# Swapping side chains on a minibinder for a Brevibacillus FeS cluster biogenesis protein

The surface this binder covers is mostly helical and rich in methionines and aromatic rings, with the N-terminal tail at one edge and a short, partly acidic strand at another. It belongs to an FeS cluster biogenesis domain-containing protein from Brevibacillus, and the binder is a 69-residue, four-helix miniprotein.

Target: MIVLSAAFQALYAIMKEMMHSACWKIMRRVASNMIVKVTKEAEERMASTDKPIRINGELVGGCGMNVEYTLWWDSQGPEDEVYQVDSLTFLIDRETIAYIGSDLLTIDYRAQQGFRMVTPQQILAYGLQLKERWS

Starting binder: QSEADREFNQKAVARLIEKMGEEGLARYIAENGPYAALYEILREYTDDEEEIRYRIRDIFEMLEEYEAQ

The two are predicted to dock like this:
């Protein structure tokens, strides 16, 4: 039996309906140290420049099942975790890491799907193109 | 999860409620999610992102454990 402080019980009261929602598993996710991998096919198509590559997630539509991911060349910001993978440098901010919610993220490439973001649990995004920021 | 970890987590949540108030926290969670709210208070205690993520998981587990009893 767990005994919680009044403050913790207040937090529970705020969150209890959300804890029963279909999106709770997504919101509950806690990213451990995430490992980023890139397949050879993806690396070959990304290695045209030495610029870091940002993996950006934006929450769209409600409780987080709708995360829009984009890839673009960028410079490191203060919120970024930096992943050096083979010849590539990835930038992923804390918010996007939380949206991914997996211990492992693989970036691959398929000829008819473009870049994909894949975890052991699911494909997070496909059809991605590597873009210039603000281009 | 040690007794010290549970005490830390409860103090962090108390600090969060003190800082935002219950209605302010409810609004923040509705707009940004509970993960973001806990992240904001926990980064006052540490810059270690792995530690922050692990403690958020612990806090969510404590809530689920409380609900289940």
């Amino acid at each position: 039996m767990i005994v919680l402080s009044a403050a913790f019980q207040a937090l529970y009261a705020i969150m209890k309906e959300m804890m029963h929602s279909a999106c709770w598993k997504i919101m509950r996710r806690v990213a451990s140290n995430m490992i980023v991998k890139v397949t050879k096919e993806a690396e070959e198509r990304m290695a045209s420049t030495d610029k870091p590559i940002r993996i950006n997630g934006e929450l769209v539509g409600g409780c987080g099942m709708n995360v829009e991911y984009t890839l673009w060349w960028d410079s490191q910001g203060p919120e970024d975790e930096v992943y050096q993978v083979d010849s590539l440098t990835f930038l992923i901010d804390r918010e996007t890491i939380a949206y991914i919610g997996s211990d492992l993220l693989t970036i691959d490439y398929r000829a008819q799907q473009g870049f994909r973001m894949v975890t052991p649990q699911q494909i997070l995004a496909y059809g991605l193109q590597l873009k210039e920021r603000w281009s | 999860q040690s007794e010290a970890d549970r005490e830390f987590n409860q103090k962090a949540v108390a600090r969060l409620i003190e800082k935002m108030g219950e209605e302010g926290l409810a609004r923040y969670i509705a707009e940004n999610g509970p993960y973001a709210a806990l992240y904001e208070i926990l980064r006052e205690y540490t810059d270690d992102e792995e530690e922050i993520r692990y403690r958020i998981r612990d806090i969510f587990e404590m809530l689920e454990e409380y609900e289940a009893q």

Nothing here is measured: the structures are predicted, and every binding outcome is computed from them. Each mutant carries several binder swaps and is compared with the incumbent, the best design so far.

## The N-terminal tail and the aromatic patch

Take Gln10Asn/Tyr39Arg/Met62Arg. Gln10 hydrogen-bonds to target Ser5, Met62 rests against target Ile2 and Phe8, and Tyr39 has no lasting partner. Predicted binding is reduced, so the starting design stays. The mutant has no reliable placement on the target, and the old contacts don't identify a culprit.

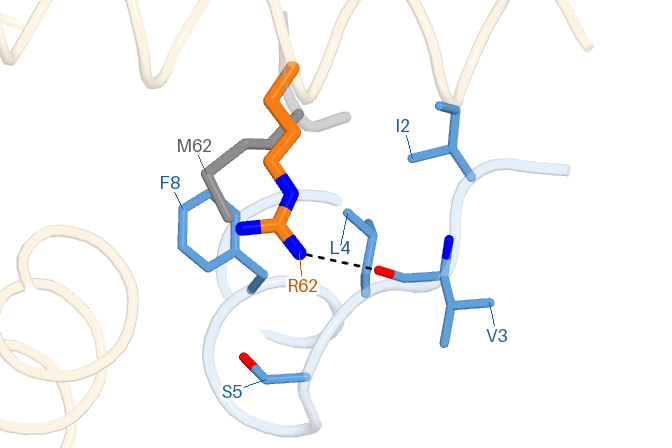
Met62Arg near target Ile2, Leu4 and Phe8, with the old side chain gray, the new one orange and target residues blue. Each close-up shows one of several predicted models, with close polar atoms joined by dashes; only those that persist from model to model count as bonds in the text.

In Val13Ala/Arg53Phe/Leu63Tyr/Tyr66Phe, Val13 and Leu63 start out sharing target Phe8 and Leu11. Arg53 touches target Ala31, and Tyr66 hydrogen-bonds to target Gln9. The swaps reduce predicted binding and leave the pose uncertain. Shrinking one side chain over this greasy patch while enlarging another may spoil the fit.

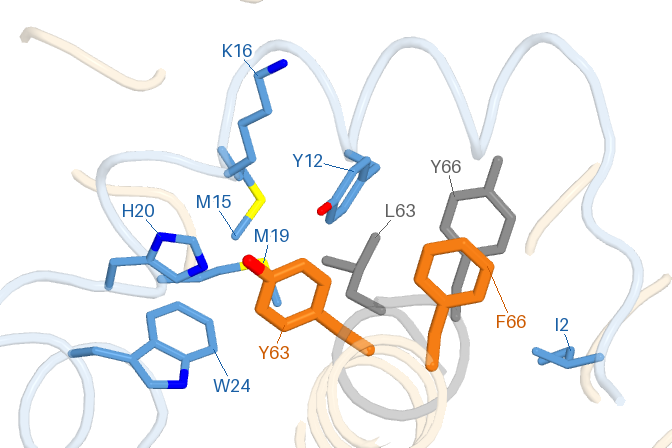
Leu63Tyr and Tyr66Phe overlaid on the earlier pose, near target Ile2, Tyr12 and Met15.

## The methionine-rich center

Tyr39Arg/Glu50Ser/Phe60Ile/Glu67Ala replaces the free Tyr39, a glutamate grazing target Asn33, a phenylalanine against target Met15, Trp24 and Arg28, and a glutamate hydrogen-bonded to target Tyr12 and His20. Predicted binding is improved, and this becomes the incumbent.

Ile60 keeps target Trp24 and Arg28 and trades Met15 for Met27, while Ala67 lies against target Tyr12 and Met19. Binder Ile29, Pro34 and Tyr35 gain target Met15, Cys23 and Met27, respectively. The smaller residue at 60 may let neighboring helices settle closer, though no swap is tested alone.

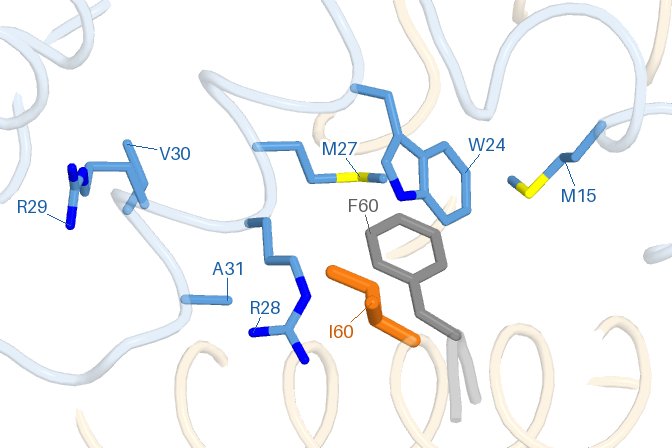
Phe60Ile among target Met15, Trp24, Met27 and Arg28.

Next comes Ala14Gln/Ile17Tyr/Glu22Asn/Pro34Lys. Ala14 and Ile17 only brush target Ala7, Glu22 touches target Ala10, and Pro34 nestles among target Met15, Met18, Cys23 and Met27. Here predicted binding is sharply reduced, with no dependable pose. A long, charged lysine is probably a poor match for that sulfur-rich pocket.

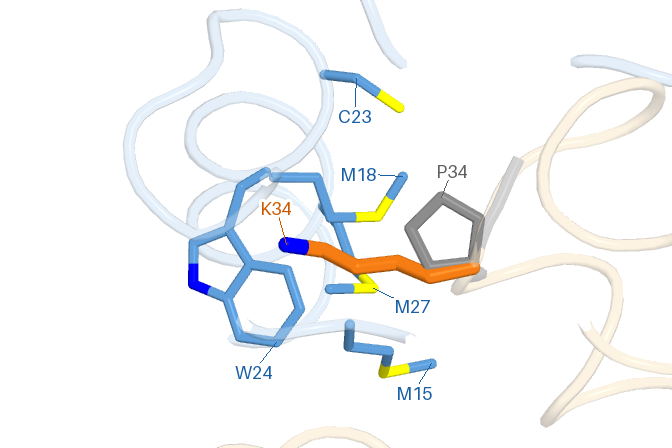
Pro34Lys overlaid on the earlier pose, beside target Met15, Met18, Cys23 and Met27.

Ile17Leu/Leu38Phe/Leu63Phe/Glu65Ala alters the lightly engaged Ile17, Leu38 on target Met15, Leu63 on target Phe8, Leu11 and Tyr12, and Glu65 on target Ile2. The result is reduced predicted binding.

Both rings do reach further: Phe38 adds target Leu11 and Met27, and Phe63 adds target Met15 and Trp24. But binder Val13, Glu22 and Leu25 lose target Ala7, Ala10 and Ile14, respectively. Extra bulk in the middle may be prying the first two helices away, so judge a swap by the whole interface.

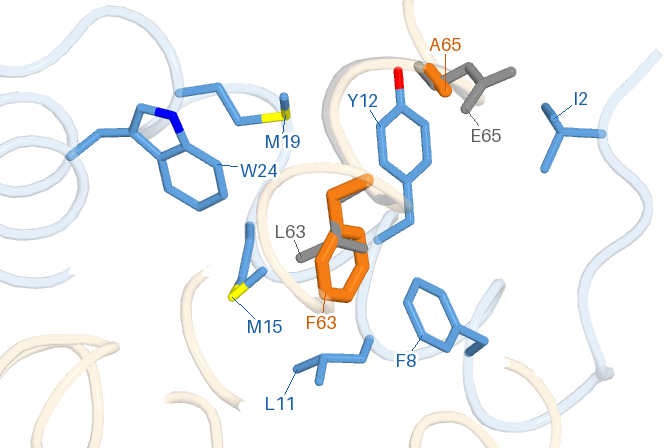
Leu63Phe and Glu65Ala with target Ile2, Phe8, Tyr12, Met15 and Trp24.

## Around target Ala7 and Phe8

With Ile17Val/Glu61Asp/Met62Arg, the outgoing Ile17 skims target Ala7, Ala10 and Leu11, Glu61 has no steady partner, and Met62 touches target Ile2 and Phe8. Predicted binding is greatly reduced. No trustworthy pose emerges, and these modest contacts don't explain so large a drop.

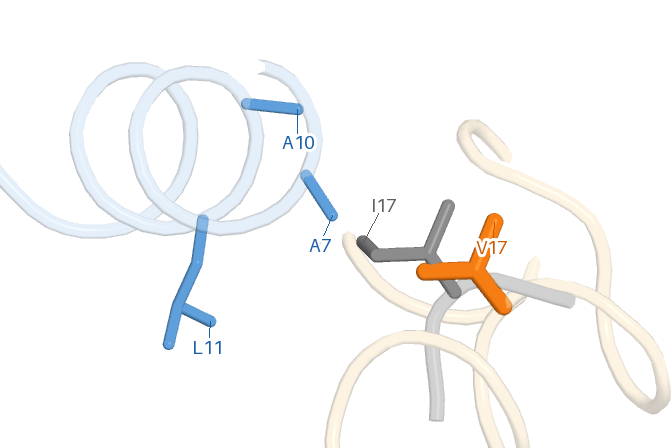
Ile17Val overlaid on the earlier pose, facing target Ala7, Ala10 and Leu11.

Ile17Val/Tyr45Phe/Met62Arg repeats the swaps at 17 and 62, now alongside one at Tyr45, which makes no regular target contact. This time predicted binding is greatly improved, and all three swaps carry forward.

Val17 sits against target Ala7. Arg62 lies along target Leu4 and Phe8 and hydrogen-bonds to the Val3 backbone, which suits a side chain with a greasy stem and a polar tip. Binder Ser50 also gains hydrogen bonds to target Asn33. Phe45 stays off the target, so contacts don't explain the gulf between this mutant and the previous one.

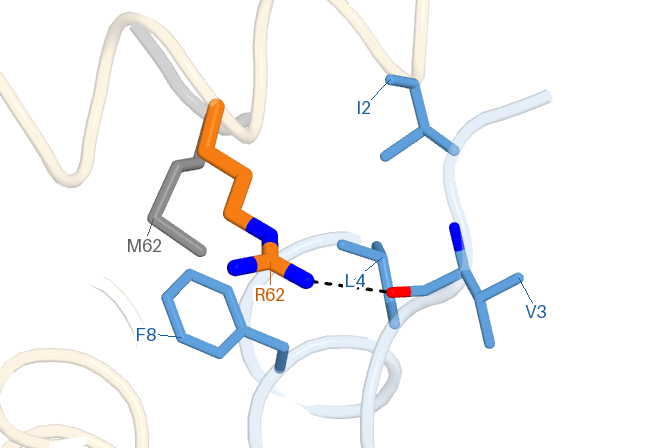
Met62Arg alongside target Ile2, Val3, Leu4 and Phe8.

Val13Asp/Ile29Asn/Arg62Ile changes that arginine, along with Val13 on target Ala7, Phe8 and Leu11, and Ile29 on target Met15 and Met18. A large reduction in predicted binding follows, and the pose is unresolved. Burying aspartate and asparagine against nonpolar surface is likely costly, and isoleucine has no side-chain donor for the backbone bond.

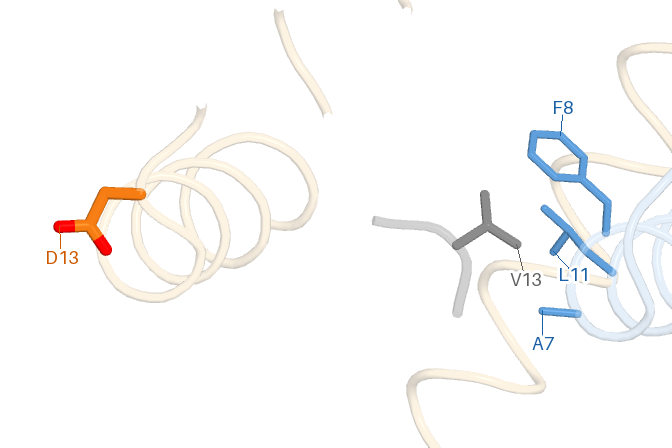
Val13Asp overlaid on the earlier pose, against target Ala7, Phe8 and Leu11.

## The helix bearing target Trp24 and Arg28

In Glu22Ile/Pro34Ser/Arg62Ser/Glu64Lys, Glu22 starts on target Ala10, Pro34 in the methionine pocket and Arg62 on the tail. Glu64 hydrogen-bonds to target Trp24 and forms a salt bridge with Arg28. Predicted binding is much reduced, with no settled pose. Lysine would put a positive charge beside target Arg28, and both serines would offer less nonpolar surface.

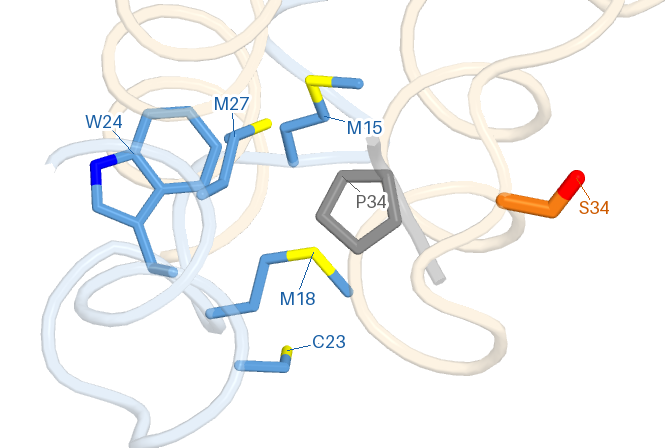
Pro34Ser overlaid on the earlier pose, near target Met15, Met18, Cys23, Trp24 and Met27.

Tyr35Phe/Ile60Tyr/Glu64Arg/Glu65Met also changes Glu64. Tyr35 covers target Met27 and Val30 and hydrogen-bonds to Glu81, Ile60 meets target Trp24, Met27 and Arg28, and Glu65 touches target Ile2. For this set, predicted binding is heavily reduced and the docking is unreliable. Plausible costs are the lost hydroxyl at 35, the return of a ring at 60 and the reversed charge at 64.

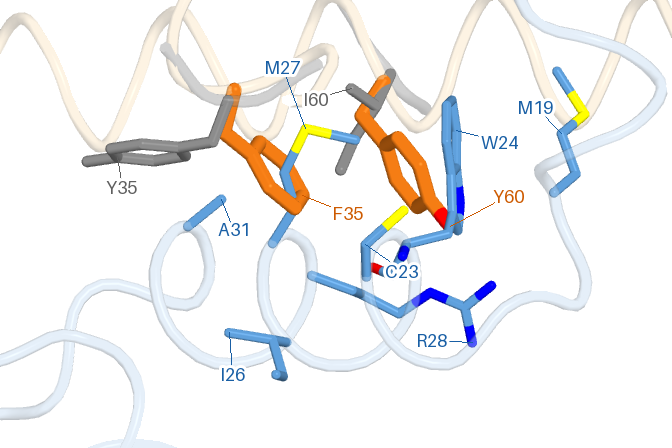
Tyr35Phe and Ile60Tyr overlaid on the earlier pose, by target Trp24, Met27 and Arg28.

Consider Ala26Val/Arg53Lys/Ile60Glu/Glu64His. Ala26 touches target Ile14, while Ile60 and Glu64 share target Trp24 and Arg28. Arg53 by now pairs with target Glu81 and hydrogen-bonds to Asn33 and the Val82 backbone. Predicted binding is steeply reduced, without a credible pose. Lysine keeps the charge but probably cannot span the same partners as arginine's broad tip, and Glu60 would bring charge against target Met27.

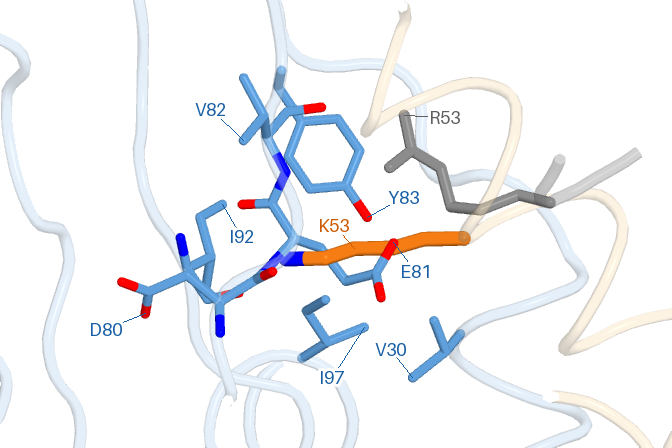
Arg53Lys overlaid on the earlier pose, next to target Val30, Glu81, Val82 and Tyr83.

Tyr35Val/Ile56Ala/Leu63Tyr/Glu64Leu takes out Tyr35 from beside target Glu81, Ile56 from target Met27 and Ala31, Leu63 from the Phe8 patch and Glu64 from its salt bridge. These swaps strongly reduce predicted binding, leaving the placement in doubt. Valine and alanine may leave gaps, and leucine cannot pair with target Arg28. Position 63 again gets a ring, as in two earlier mutants that also fell behind.

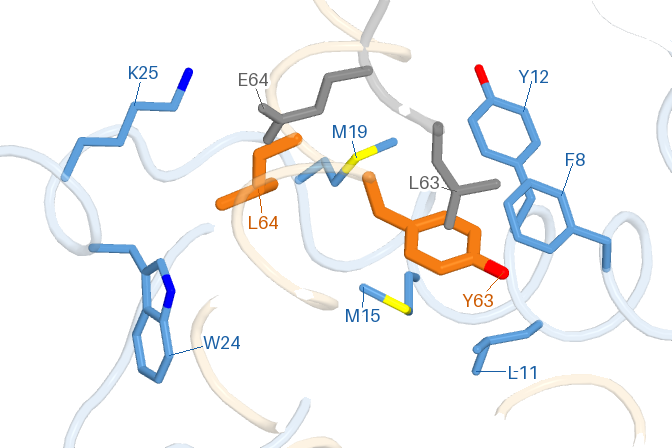
Leu63Tyr and Glu64Leu near target Phe8, Leu11, Tyr12 and Trp24.

## The rim, from the tail to the acidic strand

Arg6Tyr/Gln10Asn/Ala36Val/Glu61Asp involves little existing contact. In the incumbent, Gln10 only grazes target Ser5 and Phe8, and the other three have no steady partners. Predicted binding is improved, making this the new incumbent.

Tyr6 hydrogen-bonds to the target's Val3 backbone, Asp61 forms a salt bridge with target Arg28, and Asn10 and Val36 touch only lightly. Binder Arg39 gains hydrogen bonds to the backbone of target Pro78 and Asp80. These added polar links around the rim likely account for the gain. Notice that the incumbent now holds Asn10, Arg39, Arg62 and Asp61, all seen in rejected mutants: context matters.

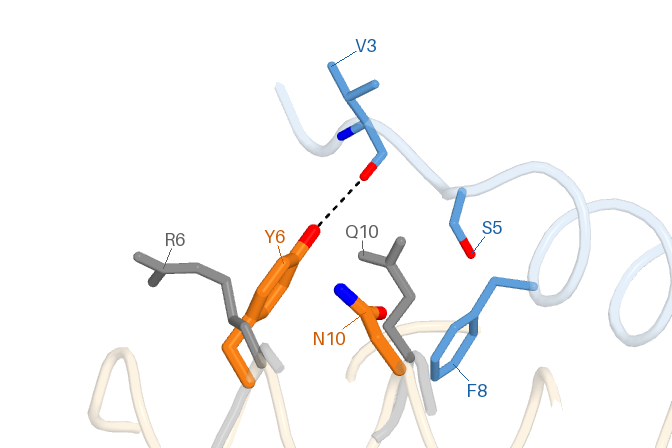
Gln10Asn and Arg6Tyr beside target Val3, Ser5 and Phe8.

Val13Tyr/Tyr35Ala/Arg57Met/Tyr66Met affects Val13 on the Phe8 patch, Tyr35 between target Met27 and Glu81, Arg57 on target Ala31, and Tyr66 on target Ile2, Leu4 and Tyr12. The mutant shows much reduced predicted binding and no convincing pose. Smaller, charged and larger replacements for Val13 have all fared poorly, suggesting a snug nonpolar site, although each came with other swaps.

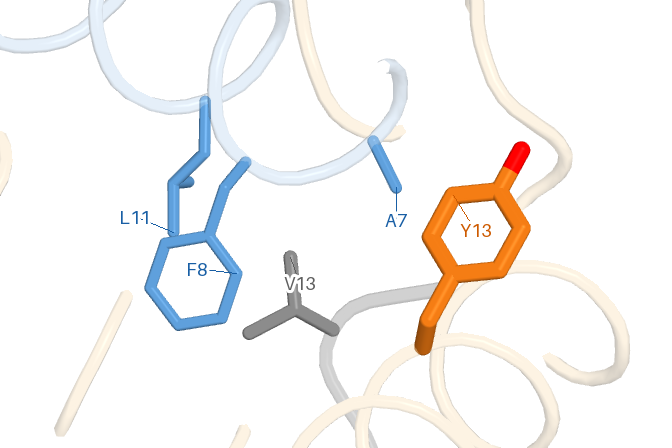
Val13Tyr overlaid on the earlier pose, facing target Ala7, Phe8 and Leu11.

In Tyr6Phe/Tyr35His/Arg39Gly/Ala67Arg, Tyr6 starts bonded to target Val3 and Ala67 against target Tyr12. Tyr35 and Arg39 both engage target Glu81, with Arg39 also holding the nearby backbone. Predicted binding is markedly reduced, and the pose is undetermined. Phenylalanine lacks the hydroxyl and glycine has no side chain, so both edges probably lose their grip.

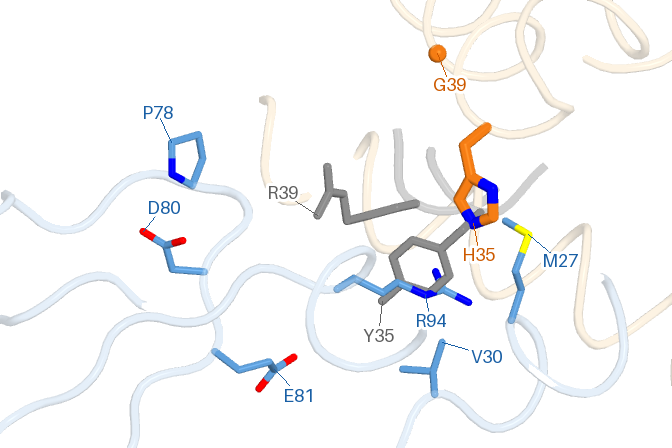
Tyr35His and Arg39Gly near target Met27, Pro78, Asp80, Glu81 and Arg94.

Tyr6Phe/Glu22Ser/Tyr66Gln/Ala67Gln changes Tyr6 at target Val3, Glu22 at target Ala10, and Tyr66 and Ala67, which share target Tyr12. Predicted binding is reduced by a wide margin, again with no firm pose. Besides the missing hydroxyl at 6, glutamine likely covers target Ile2 and Leu4 less well than a ring does.

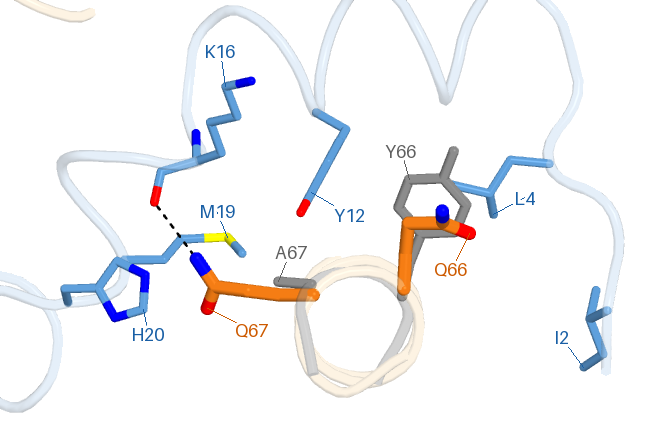
Ala67Gln and Tyr66Gln overlaid on the earlier pose, by target Ile2, Leu4, Tyr12 and Met19.

## The whole interface

The best design combines Tyr39Arg/Glu50Ser/Phe60Ile/Glu67Ala, Ile17Val/Tyr45Phe/Met62Arg and Arg6Tyr/Gln10Asn/Ala36Val/Glu61Asp. Its predicted binding is greatly improved over the start, and its interface is modelled with confidence.

Final binder: QSEADYEFNNKAVARLVEKMGEEGLARYIAENGPYVALREILREFTDDESEIRYRIRDIIDRLEEYAAQ

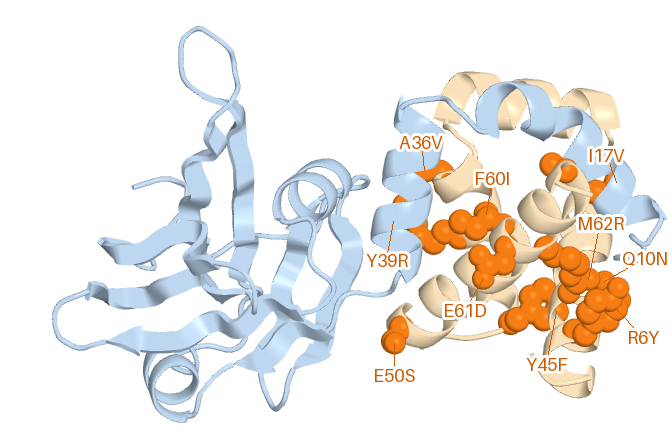
The final complex, with the target pale blue, the binder pale orange and side chains that differ from the start as orange spheres.

Since swaps always come in groups, the preferences at single positions are inferences. In the center, the predictions favor compact nonpolar side chains: binder Val13 and Leu63 over target Phe8 and Leu11, Val17 at target Ala7, and Ile29, Pro34, Leu38, Ile56 and Ile60 against the target's methionines.

Around the edge, they favor well-matched polar groups. Binder Tyr6 reaches the tail's backbone while Arg62 and Tyr66 cover its side chains, and acids at 61 and 64 meet target Arg28. Binder Tyr35, Arg39 and Arg53 surround target Glu81, and Ser50 bonds to target Asn33.

They disfavor rings at binder positions 13, 60 and 63, polar or charged groups at 13, 29, 34 and 60, and giving up Tyr35, Arg53 or the negative charge at 64.